# Reading a nanobody's grip on a carp CARD protein

Near the C-terminal end of this target sits an aspartate, a negative charge with a leucine before it and two lysines after it. A binder that settles here must satisfy that charge while covering the greasy surface nearby. The target is a CARD domain-containing protein from the common carp, *Cyprinus carpio*, and the binder is a nanobody. Every effect described below is judged by how a structure prediction model scores the interface; structures and outcomes alike are computed, not measured.

Target sequence: MASTQQSAQEFLGNGHNLLTGSHLNCDPVIEALNQCKFFKTEDLNSIESADITQDKIKIILDLVISKGEEACYKFLKILDKKR

Starting nanobody: QVQLVESGGGLVQAGGSLRLSCVVSGSISGFFILGWYRQAPGKQRELVAAIFENGYEAYVDSVKGRFTISKDNAKKTVYLQMNSLKPEDTADYFCNLFYFDSHSSNVWGQGTQVTVSS

This is the structural model for those sequences.
């Protein structure tokens, strides 16, 4: 009943397997996150190294979680807007 | 402020179906995600399905093709249709609302028990 504090980072940790198993279209998500300046060149190279979409999603989630709360929040907002 | 109330749990044979309901009361401002978690005895609570405001649905692999999350905005209700139930689906099922107001917040229901007999 009462609200509890949960960060966007914690939510993504809880949903990591759920999102990794999805057929999320990664391209618009990568573009939107890159426009927010969260990705460096080496981050983009890591994502591009993946052969299949599920591995790409896993790399994106790990990177976003590692970059902290603001990145996690933006990722969730992008998913809600982009589909 | 915001409250979640689950219903629809019960005892069902393997292969059967149940539909869980979660009624959201109160006002939500900002962006939110509705979800269903489950917790079997002695295990950690796990997120099994989520639905975003824009209708994007995501599921863990173990329930894909069997469970469907949906919402009815007019009734302020989220559903979990569970088909082809297995004994390993036995758990307390919790409705969850994760939302952003001035701070990120997490609201939980009281839970509804689902027991799947072999």
């Amino acid at each position: 009943m009462a609200s509890t504090q949960q960060s966007a980072q914690e939510f993504l940790g809880n949903g990591h397997n759920l999102l990794t198993g999805s057929h999320l279209n990664c391209d618009p998500v990568i573009e939107a996150l890159n426009q927010c300046k969260f990705f460096k060149t080496e981050d983009l190279n890591s994502i591009e190294s993946a052969d299949i979409t599920q591995d790409k999603i896993k790399i994106i989630l790990d990177l976003v979680i590692s970059k902290g709360e603001e990145a996690c929040y933006k990722f969730l907002k992008i998913l809600d807007k982009k589909r | 402020q915001v409250q979640l109330v689950e219903s629809g749990g019960g005892l069902v044979q393997a292969g059967g179906s149940l539909r869980l309901s979660c009624v959201v009361s109160g006002s939500i401002s900002g962006f939110f995600i509705l979800g269903w978690y489950r917790q079997a005895p002695g295990k950690q609570r796990e997120l099994v399905a989520a639905i975003f405001e824009n209708g994007y649905e995501a599921y863990v692999d173990s329930v894909k093709g069997r469970f469907t999350i949906s919402k009815d905005n007019a009734k302020k209700t989220v559903y979990l249709q569970m088909n082809s139930l297995k004994p390993e689906d036995t758990a307390d099922y919790f409705c969850n609302l994760f939302y952003f107001d001035s701070h990120s917040s997490n609201v939980w229901g009281q839970g509804t028990q689902v027991t799947v007999s072999s």

Residues are numbered sequentially along each chain. The aspartate is the target's Asp80. In the starting model, the binder's CDR2 reaches Asp80 and Leu18, CDR3 runs along Thr4 to Phe11, and CDR1 touches Phe11 and Leu76. The starting design is the first running best.

## CDR2 beside Leu24 and Asp80, with CDR3 at Gln6

Suppose someone swapped in tyrosine 56 to phenylalanine. Would that be an upgrade for binding? In CDR2, Tyr56 hydrogen-bonds to the target's Ser22.

Yes, a predicted upgrade, and Phe56 joins the running best. The bond to Ser22 goes, and the new ring rests against the target's Leu24. A likely reason is that a purely greasy ring suits a leucine better than one carrying a hydroxyl.

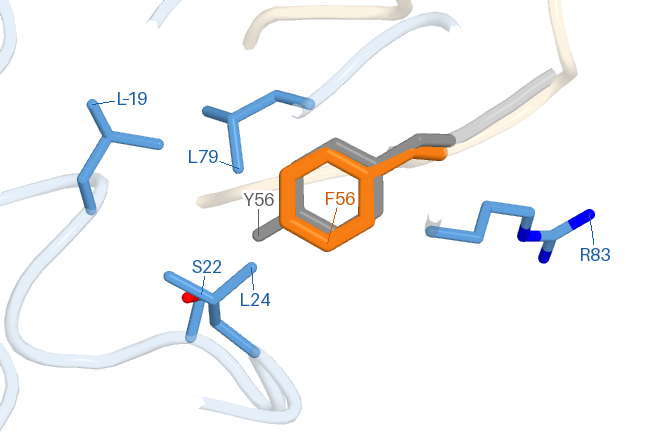
Tyrosine 56 to phenylalanine, with the old side chain gray, the new one orange, and the target's Leu19, Ser22, Leu24, Leu79 and Arg83 blue. Dashes in these pictures mark polar contacts in a single prediction; the discussion ignores those that don't recur across predictions.

Quick sanity check on alanine 50 to tyrosine together with asparagine 106 to tyrosine: gain, loss, or wash? Ala50, in CDR2, touches Leu18. Asn106, in CDR3, pairs backbone to backbone with Thr4 and hydrogen-bonds to Gln6 through its side chain.

A wash, by prediction, so the running best stands. Tyr50 spreads over Phe11, Leu18 and Leu19. Tyr106 keeps the Thr4 pairing and gains Phe11, but loses the side-chain bond to Gln6. Perhaps added ring contact offsets lost polarity; the pair doesn't show which mutation does what.

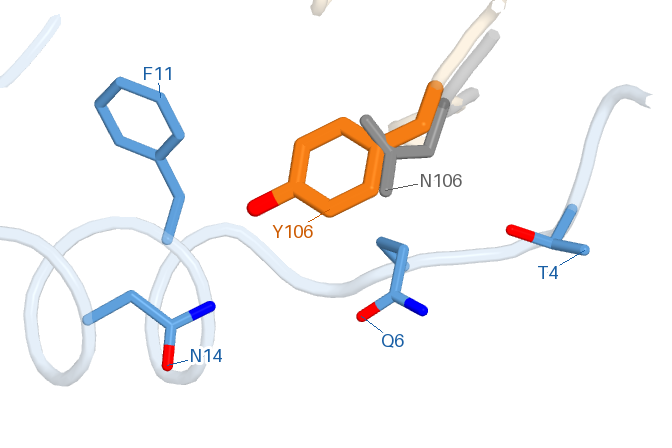
Asparagine 106 to tyrosine, beside the target's Thr4, Gln6, Phe11 and Asn14.

Before I put phenylalanine 52 to lysine plus asparagine 106 to tyrosine on the order sheet, tell me: does the pair hurt binding to the target? Phe52, in CDR2, lies against Leu76, Leu79 and Asp80, while Asn106 holds Thr4 and Gln6 as before.

Yes, predicted binding suffers badly, and neither mutation is kept. The model offers no trustworthy placement for either new residue, so there are no new contacts to read. Lysine's charge is a plausible culprit, being a poor stand-in for a ring against two leucines, but the variant doesn't isolate it.

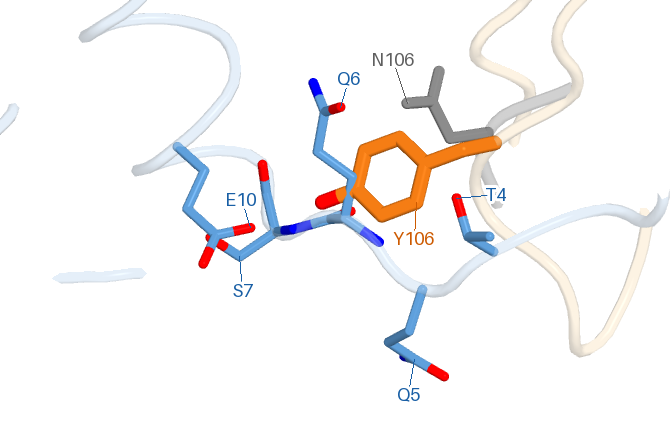
Asparagine 106 to tyrosine, laid onto the earlier design's pose, near the target's Thr4, Gln5, Gln6, Ser7 and Glu10.

True or false: glutamate 53 to aspartate with phenylalanine 56 to methionine makes the binder a weaker binder of the target? Glu53 hydrogen-bonds to Asp80 through its backbone, though its own negative charge sits close to that aspartate. Phe56 covers Leu24.

False; predicted binding barely shifts, and the running best is unchanged. Asp53 keeps the backbone bond, and the close like charge is no longer seen. Met56 only grazes Leu19 and Leu79, and Asn54's backbone bond to Asp80 disappears. Eased repulsion may balance thinner contact, but the two mutations can't be separated.

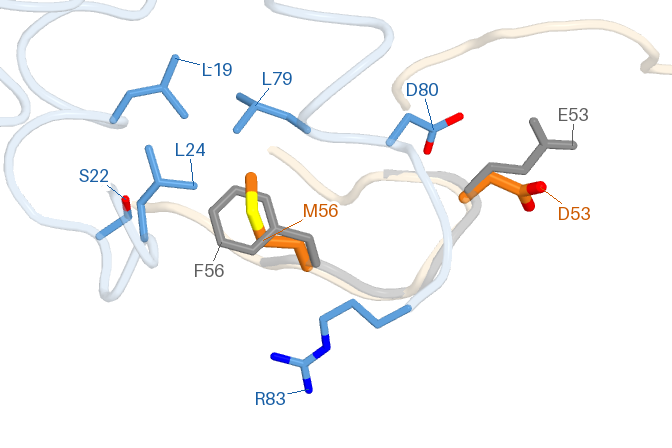
Phenylalanine 56 to methionine and glutamate 53 to aspartate, with the target's Leu19, Ser22, Leu24, Leu79, Asp80 and Arg83.

## CDR3 between Leu76 and Gln6

Does phenylalanine 100 to leucine bring about stronger binding than that of the running best? Phe100, in CDR3, covers Tyr73, Leu76 and Lys77.

No; predicted binding matches the reference, and Phe100 stays. Leu100 still meets Leu76 and now touches Asp80, while giving up Tyr73 and Lys77. Both side chains are greasy, which probably explains why Leu76 accepts either.

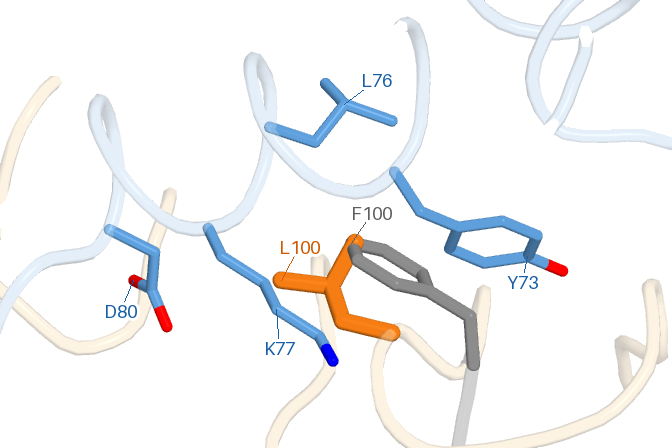
Phenylalanine 100 to leucine, facing the target's Tyr73, Leu76, Lys77 and Asp80.

Suppose someone swapped in asparagine 106 to serine. Would that be an upgrade? Asn106 still pairs with Thr4 and hydrogen-bonds to Gln6.

Yes, a predicted upgrade, and Ser106 is carried forward. It keeps both the Thr4 pairing and the Gln6 bond, while nearby Ser104 gains a backbone pairing with Gln6. Serine is smaller yet still polar, which may suit this tight strand-like contact, though its own contacts hardly differ from asparagine's.

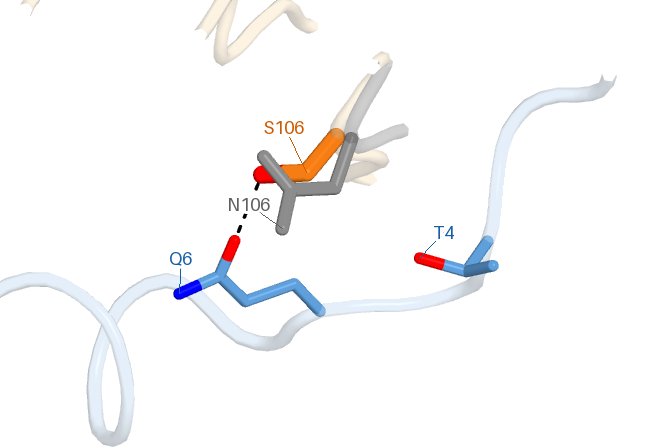
Asparagine 106 to serine, at the target's Thr4 and Gln6.

## CDR2 at Asp80 and Leu18, with CDR3 alongside

Quick sanity check on asparagine 54 to serine with serine 102 to proline: gain, loss, or wash? Asn54, in CDR2, bonds through its side chain to Leu79's backbone and through its own backbone to Asp80. Ser102, in CDR3, has no steady contact with the target.

A gain, by prediction, and both mutations are carried forward. Ser54 keeps the backbone bond and turns its side chain to Asp80 as well. Pro102 still touches nothing, but Ser104 now hydrogen-bonds to Glu69. Serine's small hydroxyl suits a carboxylate, yet proline may matter by stiffening the loop; the credit stays unassigned.

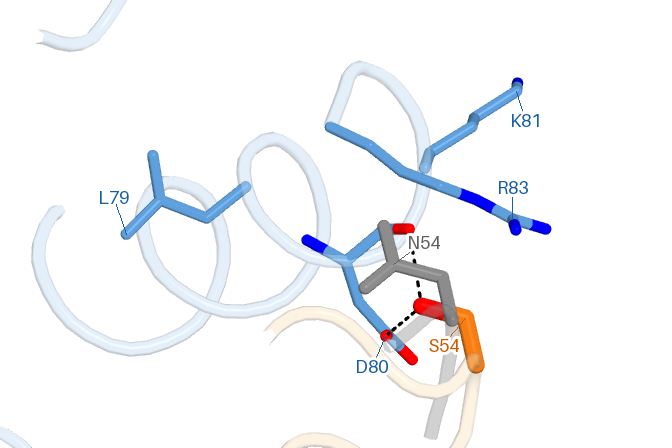
Asparagine 54 to serine, near the target's Leu79, Asp80, Lys81 and Arg83.

Before serine 54 to asparagine and serine 106 to asparagine go on the order sheet, tell me: does the pair hurt binding? Ser54 holds Asp80 by backbone and side chain; Ser106 holds Thr4 and Gln6.

Yes, predicted binding weakens, and both serines remain. Asn54's side chain reaches the backbones of Leu79, Asp80 and Lys81, but its own backbone bond to Asp80 is gone. Asn106 keeps Gln6 and loses the Thr4 pairing. The two lost backbone bonds may account for the drop, without showing which position weighs more.

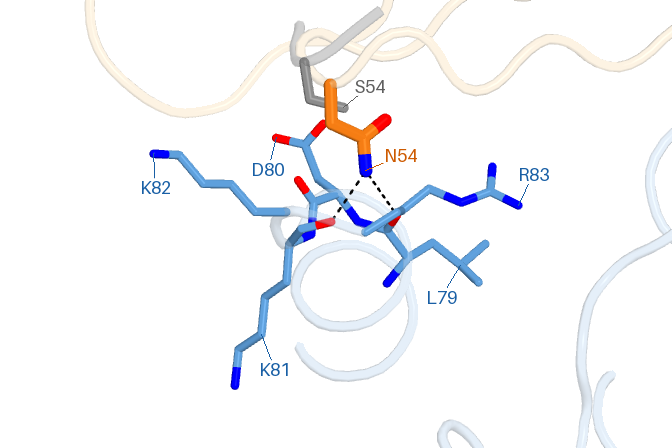
Serine 54 to asparagine, with the target's Leu79, Asp80, Lys81, Lys82 and Arg83.

True or false: alanine 58 to threonine with serine 104 to asparagine makes a weaker binder? Ala58, in CDR2, touches Leu18. Ser104 pairs with Gln6's backbone, adds a side-chain bond there, bonds to Glu69 and touches Ser7.

True, it becomes much weaker by prediction, and the pair is dropped. Thr58 actually gains a bond to Leu18's backbone and contact with Leu19. Asn104 keeps the backbone pairing and Glu69, but loses its side-chain bond to Gln6 and its touch on Ser7. Those losses look too small to explain so large a fall.

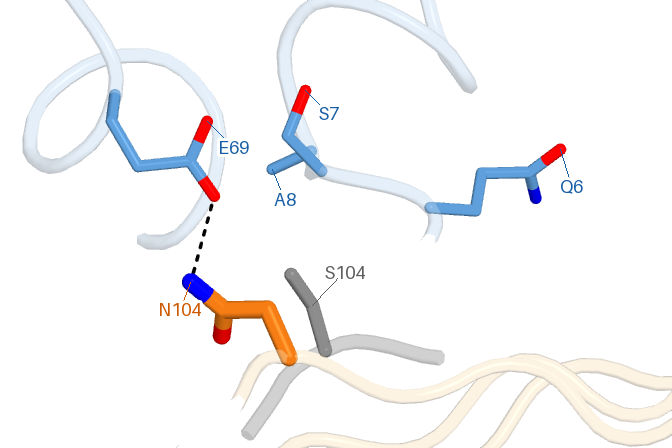
Serine 104 to asparagine, beside the target's Gln6, Ser7, Ala8 and Glu69.

Does serine 54 to tyrosine, with valine 107 to isoleucine, bring about stronger binding than that of the running best? Ser54 bonds to Asp80 as before, and Val107, in CDR3, touches Ser3.

No; the pair is predicted to match the reference, and it isn't adopted. Tyr54 keeps the backbone bond to Asp80 but not the side-chain ones. Ile107 touches Ser3 just as valine does, as expected of two similar greasy side chains. Phe56 gains Leu19 and Leu79, which may make up for what Tyr54 gives away.

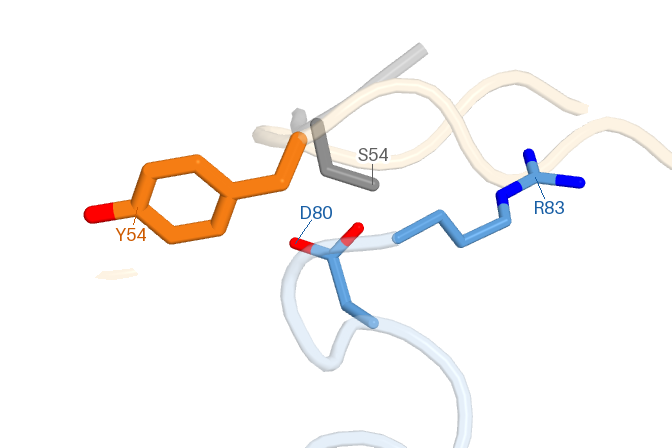
Serine 54 to tyrosine, at the target's Asp80 and Arg83.

## The CDR2 strand over Leu24, Leu18 and Leu19

Suppose someone swapped in phenylalanine 56 to aspartate. Would that be an upgrade? Phe56 sits on Leu24.

No, a severe predicted downgrade, and Phe56 stays. The model can't place Asp56 with any confidence, so its contacts are unknown. The likely reason is simple: a negative charge has little to gain beside a leucine.

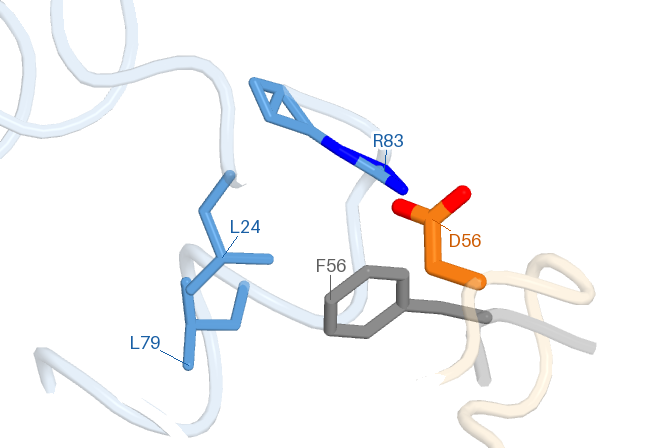
Phenylalanine 56 to aspartate, near the target's Leu24, Leu79 and Arg83.

Quick sanity check on alanine 58 to methionine: gain, loss, or wash? Ala58 touches only Leu18.

A wash, in the model's view, so alanine remains. Met58 reaches Phe11, Leu18 and Leu19, and Phe56 also picks up Leu19. Methionine's longer, greasy chain fits these neighbours, yet the extra contact brings no clear benefit by itself.

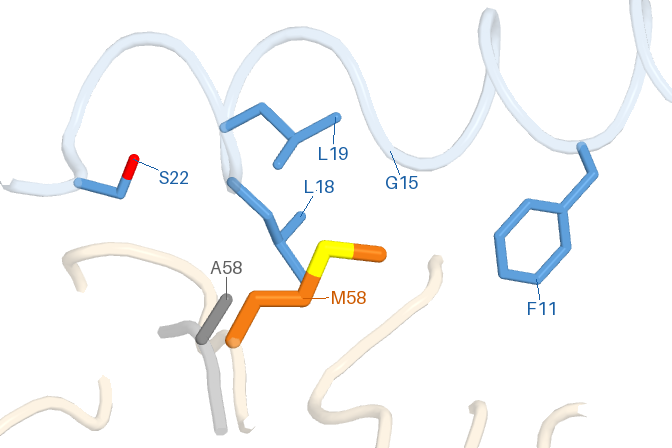
Alanine 58 to methionine, over the target's Phe11, Gly15, Leu18, Leu19 and Ser22.

Before I order serine 54 to asparagine together with alanine 58 to methionine, tell me: does the pair hurt binding? Ser54 holds Asp80 and Ala58 touches Leu18.

No, it's predicted to help, and both mutations enter the running best. Asn54 bonds through its side chain to the backbones of Leu79 and Asp80, and keeps its own backbone bond to Asp80. Met58 again covers Phe11, Leu18 and Leu19. Since methionine alone is neutral, asparagine seems to add something in its company; asparagine alone is untested on this background.

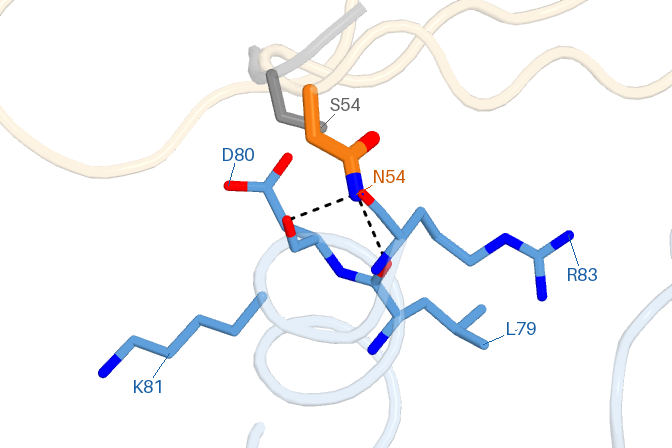
Serine 54 to asparagine, with the target's Leu79, Asp80, Lys81 and Arg83.

True or false: tyrosine 59 to tryptophan makes the binder a weaker binder? Tyr59, at the end of CDR2, just brushes Leu18.

True, far weaker by prediction, and Tyr59 stays. Trp59 merely brushes Asn17 and Leu18, so its own contacts don't explain the fall. Elsewhere, Tyr37 loses Asn14 and Tyr99 loses its bond to Ser3. Tryptophan's extra bulk may disturb the fit around it.

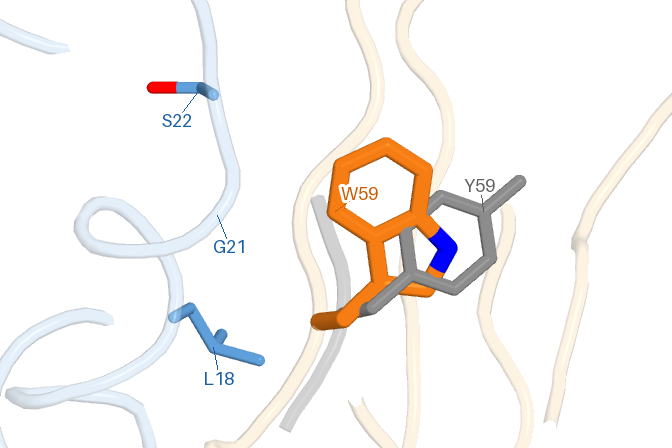
Tyrosine 59 to tryptophan, by the target's Leu18, Gly21 and Ser22.

## CDR1 at Phe11 and Lys77

Does isoleucine 33 to valine bring about stronger binding than that of the running best? Ile33, in CDR1, rests on Phe11.

No; predicted binding matches the reference, and isoleucine stays. Val33 rests on Phe11 too, a slightly smaller greasy side chain doing the same job. Around it, Phe31 loses Leu76 and Asp80, while Phe98 gains Tyr73.

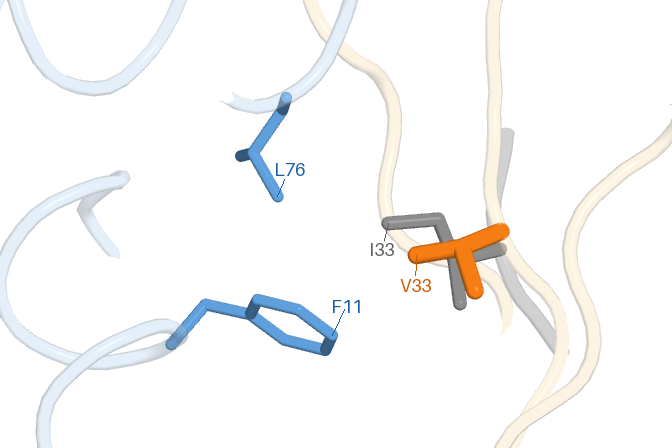
Isoleucine 33 to valine, facing the target's Phe11 and Leu76.

Suppose someone swapped in phenylalanine 31 to serine. Would that be an upgrade? Phe31, also in CDR1, covers Leu76, Lys77 and Asp80.

Yes, a predicted upgrade, and Ser31 is kept. It trades that broad contact for a hydrogen bond to Lys77. Phe100 now meets Leu76, and Asn54 reaches Lys81's backbone, though Ser104 loses its bonds to Gln6. A small polar side chain plausibly suits the charged Lys77 better than a ring does.

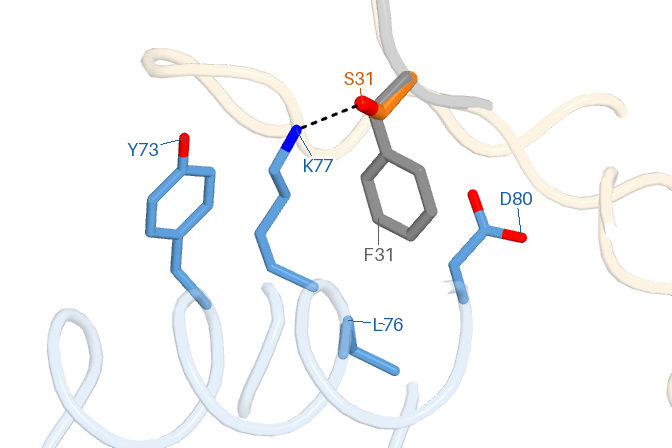
Phenylalanine 31 to serine, at the target's Tyr73, Leu76, Lys77 and Asp80.

## The whole interface

This last variant is the overall best, predicted to bind far better than the start. It carries Ser31, Phe56, Met58, Pro102 and Ser106; position 54 is asparagine again, as it began.

Final nanobody: QVQLVESGGGLVQAGGSLRLSCVVSGSISGSFILGWYRQAPGKQRELVAAIFENGFEMYVDSVKGRFTISKDNAKKTVYLQMNSLKPEDTADYFCNLFYFDPHSSSVWGQGTQVTVSS

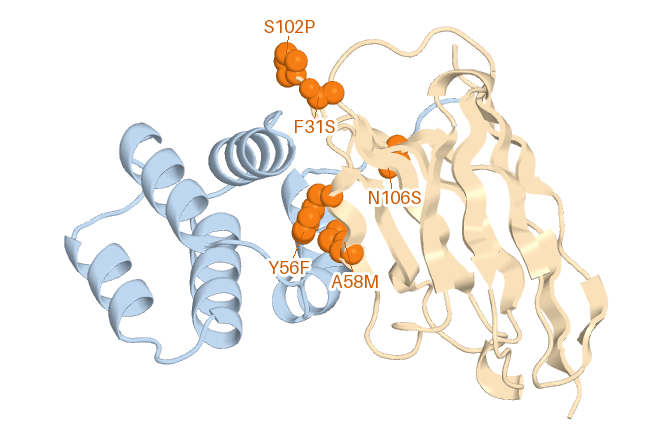
The whole final complex, with the target pale blue, the binder pale orange, and the side chains that differ from the start as orange spheres.

What does this target want from a binder? The predictions favor a greasy ring at position 56, over Leu24: phenylalanine beats tyrosine, and aspartate fails badly. They also favor keeping Phe52 against Leu76 and Leu79, although lysine was tried there only alongside another mutation. Position 58 has room for methionine over Phe11, Leu18 and Leu19, with a gain seen only when asparagine 54 comes too.

Near the polar and charged residues, small polar side chains do well. Serine is favored at 106, beside Thr4 and Gln6, and at 31, beside Lys77. At 54, by Asp80, both serine and asparagine appear in improved designs, always with a partner mutation, so neither is a clear winner. Pro102's share is equally open.

Positions 33 and 100 tolerate a change of greasy side chain without a clear gain. What to avoid is a charge at 56 and tryptophan at 59. Threonine 58 with asparagine 104 is also best avoided as a pair, though which one does the damage is unknown.